The starting design was a 67-residue minibinder that laid two helices against an IPExxxVDY family protein from an unclassified member of the Bacteroidota. All structures and binding changes described here were computational predictions rather than observations.

Target sequence: MTKAKRHRLTIDSEFNFSIFGIHTSEKDYKLCWLINEHLSLKLSKSEDIFLEAKNGVIHNYSAYSHFDDNEEILYRLISNKNGVNYLVEELKNIDFIFQIFDKDNVSKISSDLKKVENVLGVIKIDLKLIKAKSKQLFEI

Starting binder sequence: DYLAELREFYKGFVRAYLAQLDDLWRRLGQSTDKETSADLRRQILSVASALSTTLQQLADVRKAAAQ

A model of the two together, with the target as the first chain:
């Protein structure tokens, strides 16, 4: 009986999604349209996410989503910026977060996102490097 | 096919949870009361957790059906 084997399995199965940071000057609705066209998705506007900043002021962040009936995968596109405020503060150079509830096909998604017009950068976000408080924002 | 029916059942929950989250975010955005806002945030976390679990269950059933 090995304790190391059980410990490793627990760590590897913590999340059922992958997230990508997108750097772009595009507006949310335009980026949504471009992603839909290039990745053949059907993202549509969902309600904004609201977060209280340190000064007590509530800021909103646009959100888009689509649950694909055939693949049975949920996709989300979320704004990370509102003026000088950030949804996820440790991701300061990231304008949008693209979330996919699937662990497979990660490299294809990254490659496809990089081909979208006016996308200046794409990085897969390592959830181990994100603070626990911020991780809760990706579960919503 | 039982597994196919189970996947359709879980998809129904996914859509219901997404609708619930939309409603909760809308209500939070309109809230001016600290206690109400805190309660809405707790409900959002609860529904989001259920959504994540259901998506995992759906993925597990789909993988089982592919054997």
């Amino acid at each position: 009986m090995t304790k190391a084997k059980r410990h490793r399995l627990t760590i590897d199965s913590e999340f059922n999604f992958s997230i990508f940071g997108i750097h772009t000057s595009e507006k949310d609705y335009k980026l949504c349209w471009l992603i839909n066209e290039h990745l053949s998705l059907k993202l549509s506007k969902s309600e904004d996410i609201f977060l209280e900043a340190k000064n007590g002021v509530i800021h909103n962040y646009s959100a888009y989503s689509h649950f694909d009936d055939n693949e049975e995968i949920l996709y989300r596109l979320i704004s990370n910026k509102n003026g000088v405020n950030y949804l996820v503060e440790e991701l300061k150079n990231i304008d949008f977060i693209f979330q996919i509830f699937d662990k497979d096909n990660v490299s294809k998604i990254s490659s496809d996102l990089k081909k979208v017009e006016n996308v200046l950068g794409v990085i897969k976000i390592d959830l181990k490097l994100i603070k626990a408080k911020s991780k809760q924002l990706f579960e919503i | 096919d039982y597994l196919a029916e189970l996947r359709e059942f879980y998809k129904g929950f996914v859509r219901a949870y997404l609708a619930q989250l939309d409603d909760l975010w809308r209500r939070l955005g309109q809230s001016t009361d600290k206690e109400t806002s805190a309660d809405l945030r707790r409900q959002i976390l609860s529904v989001a957790s259920a959504l994540s679990t259901t998506l995992q269950q759906l993925a597990d059933v789909r993988k089982a059906a592919a054997q």

The binder's V14, L18, L55 and L58 covered a hydrophobic patch formed by target F67 and L74, in strands, and F101, in a loop. Beside it, binder R7, K11 and R62 formed salt bridges with target E72, while binder R15 paired with target D69. Farther along, binder D22 and R26 met target E47, and binder W25 rested against target I49, F50 and I140. This design was the initial reference, the standard against which replacements were compared.

## Design 1: position 15

Replacing R with Y at position 15, in the first helix, made the predicted grip on the target far looser. The salt bridge to target D69 disappeared, the tyrosine found no lasting partner, and the binder sat differently. The charge pair may have helped to orient this version of the binder.

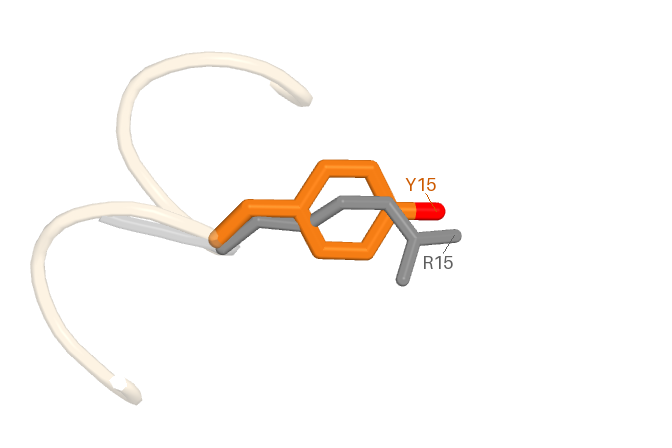
R to Y at position 15, with the old binder overlaid on the new pose, the old side chain gray and the new orange; target residues, blue in close-ups, are too distant to appear. Dashes in these pictures mark polar contacts in a single prediction; the discussion ignores those that don't recur across predictions.

## Design 2: positions 22, 25 and 52

With D to N at position 22, W to R at position 25 and S to Q at position 52, predicted binding stayed about level. Binder N22 kept the hydrogen bond to the backbone of target E47, and binder Q52 still bonded through its own backbone to target N16. Binder R25 retained target I140, lost I49 and F50, and approached the like-charged target R76. The contacts did not explain why this cost so little. The reference was unchanged.

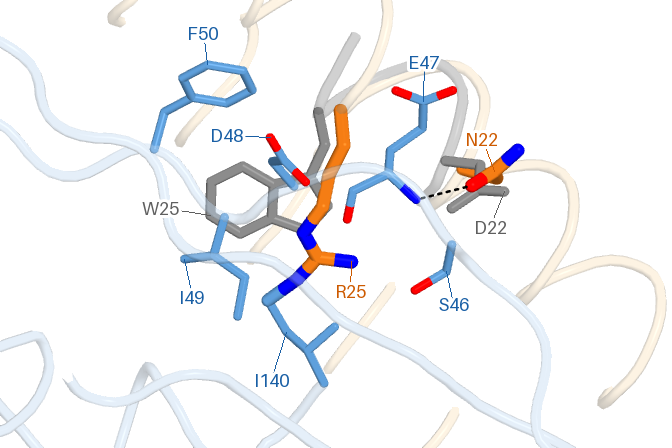
W to R at position 25 and D to N at position 22, with target E47, I49, F50 and I140.

## Design 3: position 7

The design carrying R to Y at position 7 was expected to bind far less strongly. It could not be placed reliably on the target, so its contacts were unknown. The arginine had paired with target E72, an attraction that a neutral ring presumably could not replace.

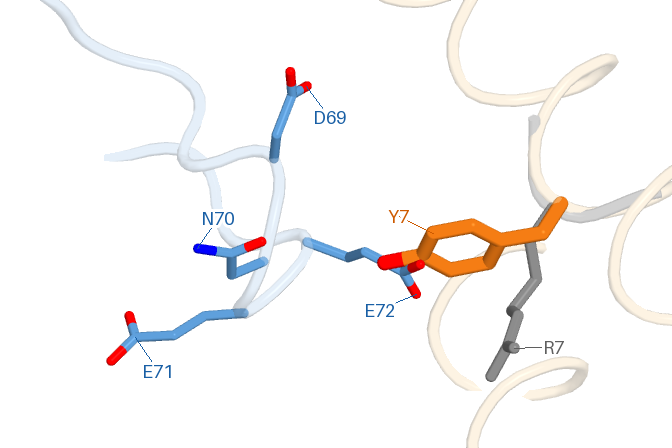
R to Y at position 7, overlaid on the earlier pose beside target D69, N70, E71 and E72.

## Design 4: positions 28, 29 and 62

After L to V at position 28, G to A at position 29 and R to E at position 62, the modelled interaction lost much of its strength. No dependable arrangement emerged. Binder L28 and G29 had only grazed target F50, whereas binder R62 had paired with target E72. Repulsion between glutamates was a plausible cause, although this design did not isolate it.

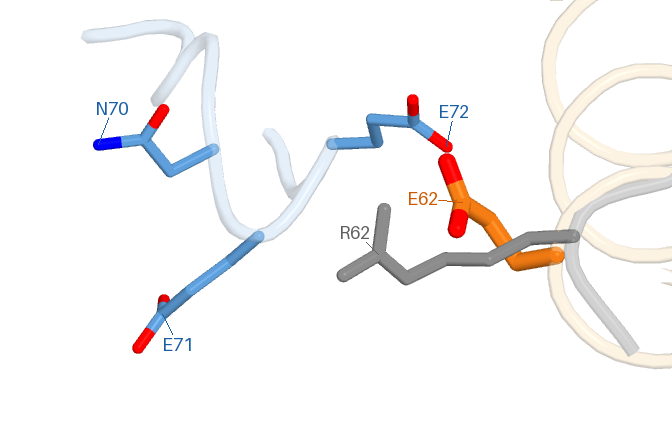
R to E at position 62, superimposed on the earlier pose near target N70, E71 and E72.

## Design 5: position 8

The replacement of E to K at position 8 tightened the predicted grip. Neither side chain made a persistent contact from this site in the first helix, so direct contacts did not explain the gain. A more positive helix may have suited the acidic region around target D69 and E72. This design became the reference.

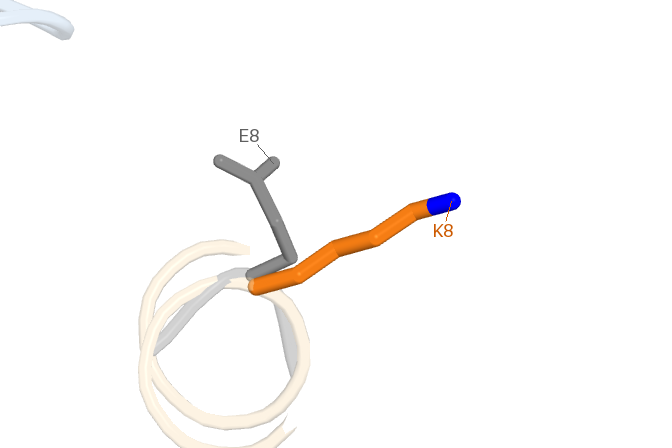
E to K at position 8, with no target residue near enough to draw.

## Design 6: position 15 alongside K8

When R to Y at position 15 was tried on the new reference, computed binding fell sharply. Again the salt bridge to target D69 was lost, the tyrosine held no steady contact, and the binder shifted. The added lysine evidently did not compensate.

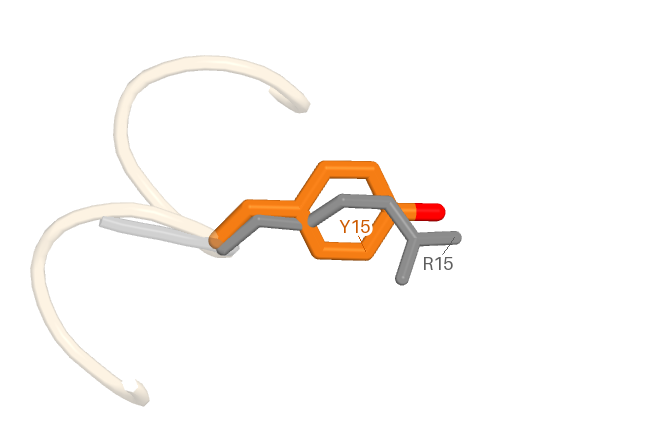
R to Y at position 15, with the old binder overlaid on the new pose and no target residue in range.

## Design 7: positions 48, 56 and 62

Combining A to L at position 48, Q to Y at position 56 and R to F at position 62 gave a design predicted to bind much less strongly. Its placement was uncertain. In the reference, these second-helix residues had respectively leaned on target I140, brushed N16 and paired with E72. Either the lost charge or crowding by bulkier side chains could have contributed.

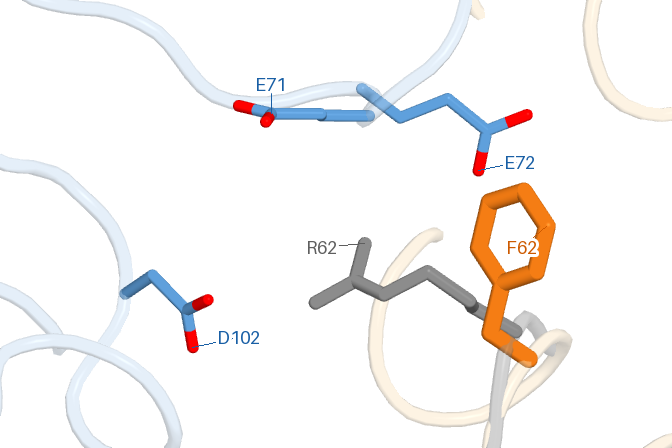
R to F at position 62, set on the earlier pose with target E71, E72 and D102.

## Design 8: positions 18, 55 and 58

With L to V at position 18, L to I at position 55 and L to N at position 58, the computed interaction weakened greatly against the reference. The leucines had covered target F67, L74 and F101, and no trustworthy pose remained. Beta-branched and polar side chains probably fitted this hydrophobic patch less well, and they also tend to favor helices less than leucine does.

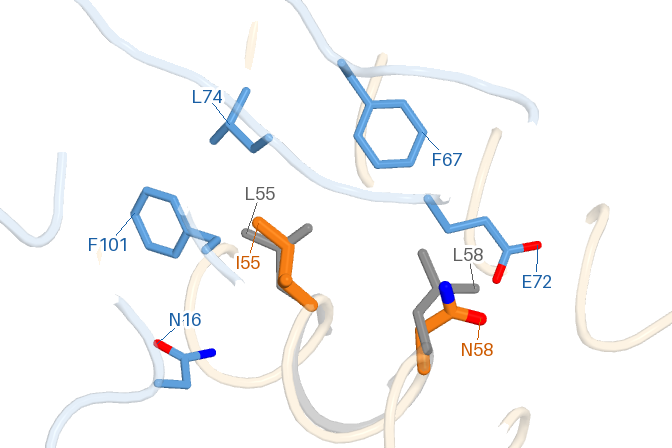
L to I at position 55 and L to N at position 58, overlaid on the earlier pose by target F67, E72, L74 and F101.

## Design 9: position 26

Changing R to K at position 26 left the predicted grip about as tight as before. In the reference, the arginine lay against target E47 without its original salt bridge. Lysine, also long and positive, packed there too, which probably explained the tolerance. It was not carried forward.

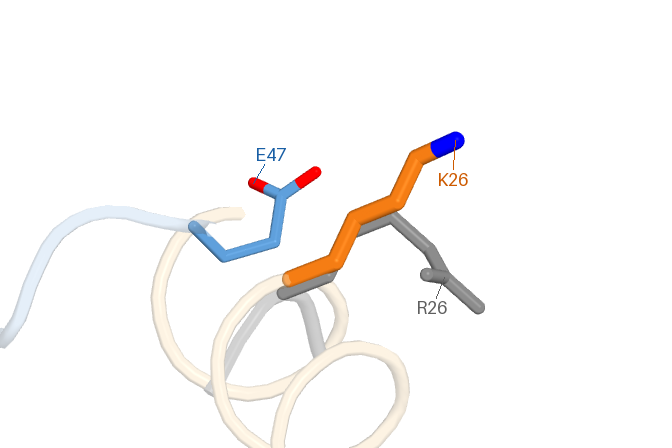
R to K at position 26, beside target E47.

## Design 10: position 62

On changing R to A at position 62, predicted binding dropped steeply. Alanine had neither the reach nor the charge to pair with target E72, and the binder adopted another pose. This single replacement showed that losing the arginine was costly even with binder R7 and K11 present.

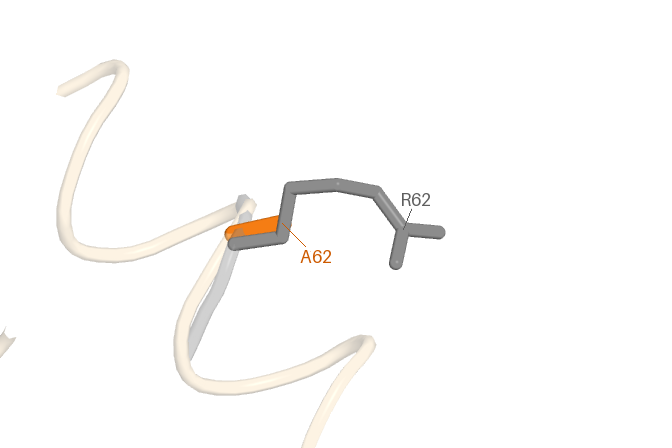
R to A at position 62, with the old binder superimposed on the new pose and no target residue nearby.

## Design 11: positions 16, 45 and 52

The design with A to E at position 16, L to I at position 45 and S to N at position 52 was expected to bind more strongly. Binder N52 kept its backbone hydrogen bond to target N16 and, in place of serine's side-chain bond there, packed against target E139 and bonded to its backbone. Position 16 remained without a steady partner, position 45 eased away from target Q136, and binder K11 gained a salt bridge to target D69. Asparagine's longer reach may have helped, but its effect was not isolated. All three replacements entered the reference.

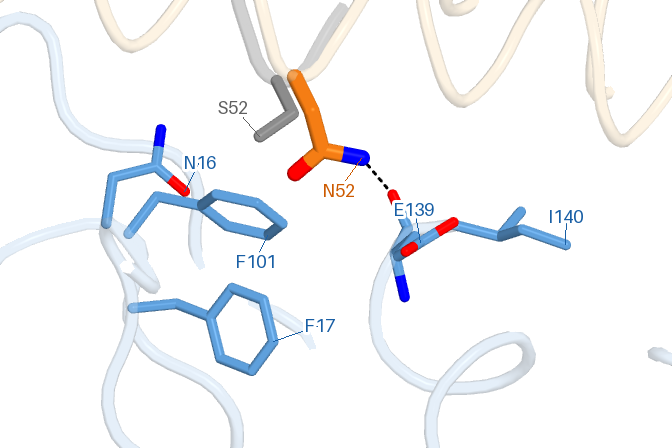
S to N at position 52, among target N16, F17, F101, E139 and I140.

## Design 12: position 15 alongside E16

In this background, R to Y at position 15 left the modelled interaction far weaker than that of the reference. This time the tyrosine lay against target F67 and hydrogen-bonded to target D69, which binder K11 now also packed against. These contacts apparently did not make up for the arginine's salt bridge.

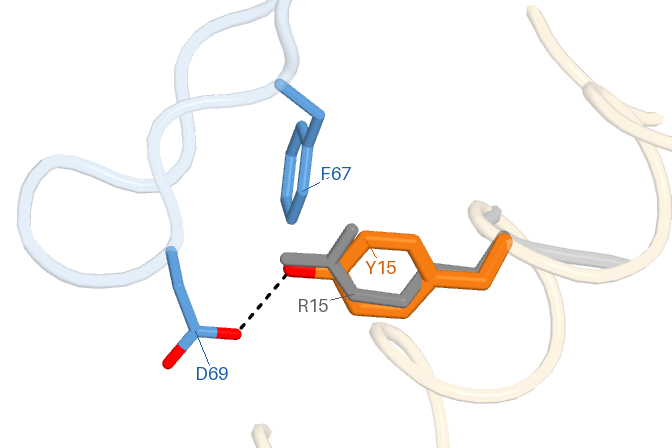
R to Y at position 15, with target F67 and D69.

## Design 13: position 55

Changing L to S at position 55 greatly loosened the predicted grip. Leucine had spanned target F67, L74 and F101, whereas serine reached only F101. Elsewhere, binder L51 met target L74 and binder R62 paired with target D102, but binder K11 lost its salt bridge to target D69 and binder L28 no longer packed against target F50. A small polar side chain probably left the hydrophobic center underfilled.

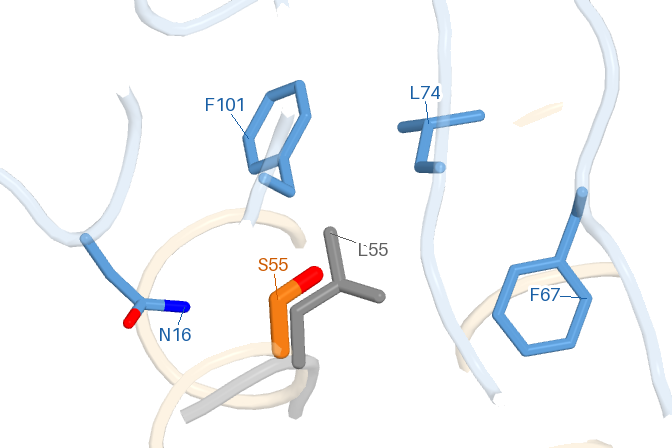
L to S at position 55, facing target N16, F67, L74 and F101.

## Design 14: positions 6, 9 and 15

With L to K at position 6, F to I at position 9 and R to Y at position 15, predicted binding rose. As in design 12, the tyrosine traded a salt bridge for packing against target F67 and a hydrogen bond to target D69. Only positions 6 and 9 distinguished the two designs, and neither held a steady target contact before or after, so the contacts did not explain the reversal. The pair may have acted through charge or the binder's own fold. This design became the reference.

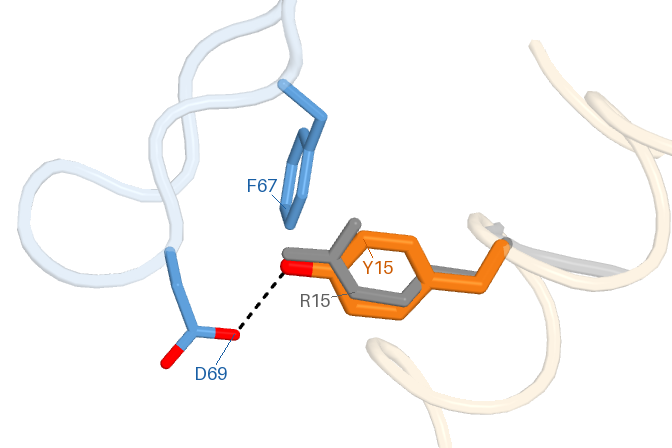
R to Y at position 15, next to target F67 and D69.

## Design 15: positions 3, 33 and 50

The design bearing L to Y at position 3, D to S at position 33 and A to M at position 50 was predicted to bind about as strongly as the reference. These sites, in the first helix, connecting loop and second helix, did not steadily engage the target in either form, consistent with the lack of effect. The replacements were not retained.

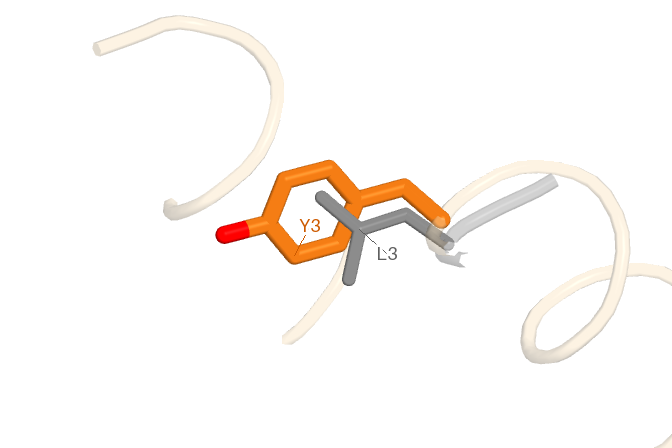
L to Y at position 3, with no target residue close enough to show.

## Design 16: positions 18, 51 and 58

Following L to F at position 18, L to V at position 51 and L to Y at position 58, the computed interaction lost a great deal of strength. The binder's position could not be established. The leucines at 18 and 58 had fitted against target L74, F67 and E72, while that at 51 had only skimmed L74. Aromatic rings may have been too bulky here, though the three effects could not be separated.

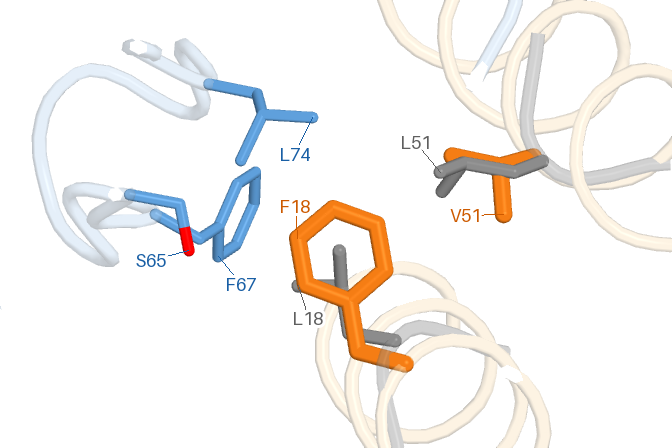
L to F at position 18 and L to V at position 51, placed on the earlier pose with target S65, F67 and L74.

## Design 17: positions 22, 49 and 62

Together, D to R at position 22, S to H at position 49 and R to H at position 62 made the predicted grip much looser. No reliable pose was found. Binder D22 had bonded to the backbone of target E47, and binder S49 had lightly touched target E139. Histidine, shorter than arginine and mostly neutral, was unlikely to preserve the salt bridge from position 62 to target E72, although the other replacements could also have mattered.

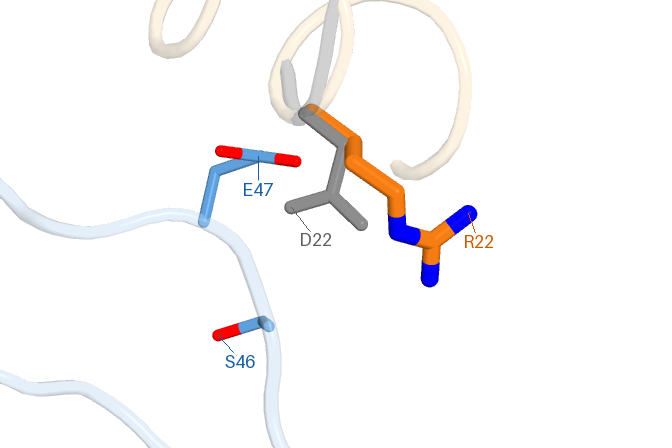
D to R at position 22, overlaid on the earlier pose near target S46 and E47.

## Design 18: position 7 revisited

With R to M at position 7, predicted binding went down. Methionine still lay against target E72 but could not form a salt bridge, suggesting that charge mattered beyond side-chain length. Binder R62 gained a hydrogen bond to the backbone of target E71, while binder N52 lost its bond to that of target E139.

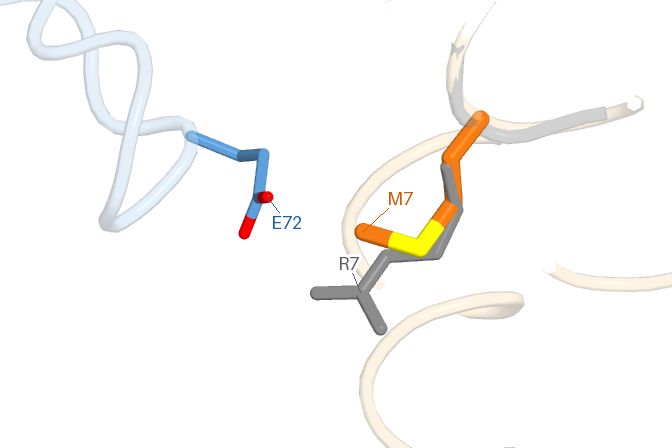
R to M at position 7, beside target E72.

## Design 19: positions 11, 15 and 22

The design with K to L at position 11, Y to F at position 15 and D to S at position 22 was expected to bind far less strongly. The binder moved, and none of the new side chains held a lasting contact. Gone were the lysine's salt bridges to target D69 and E72, the tyrosine's hydrogen bond to D69 and the aspartate's bond to the E47 backbone. Together, these had probably kept the first helix aligned.

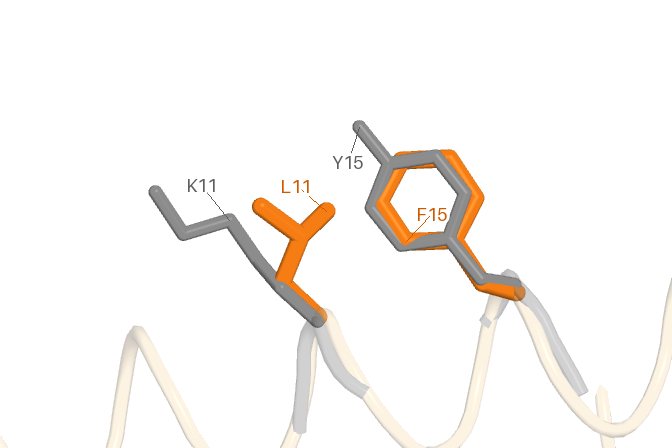
K to L at position 11 and Y to F at position 15, with the old binder overlaid on the new pose and no target residue in range.

## The resulting binder

Design 14 was the best overall, with a confidently modelled interface and far stronger predicted binding than the start. It carried K6, K8, I9, Y15, E16, I45 and N52.

Final binder sequence: DYLAEKRKIYKGFVYEYLAQLDDLWRRLGQSTDKETSADLRRQIISVASALNTTLQQLADVRKAAAQ

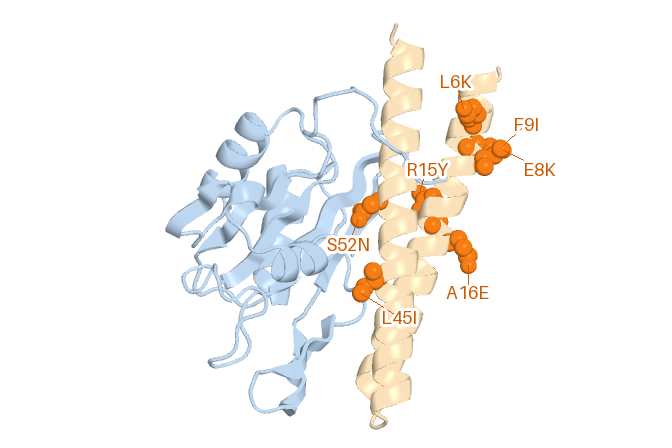
The whole final complex, with the target pale blue, the binder pale orange and side chains that differ from the start as orange spheres.

The predictions favored a binder that covered target F67, L74 and F101 with aliphatic side chains, namely valine at position 14 and leucine at 18, 55 and 58. The evidence was clearest for L55, while V14 was never varied. They also favored long, positive side chains at 7, 11 and 62, facing the acidic region of target D69 and E72, with single replacements supporting both arginines. Position 15 suited arginine, and tyrosine fared well only alongside binder K6 and I9.

Around this center, the best design used polar D22 and N52 to bond to the target's loop backbones, and W25 to cover target I49, F50 and I140, although these binder positions tolerated some change. Lysine was preferred to glutamate at position 8 despite making no steady contact. The predictions argued against removing positive charge near target E72, placing a small polar residue at position 55, or reshaping several of the central leucines at once.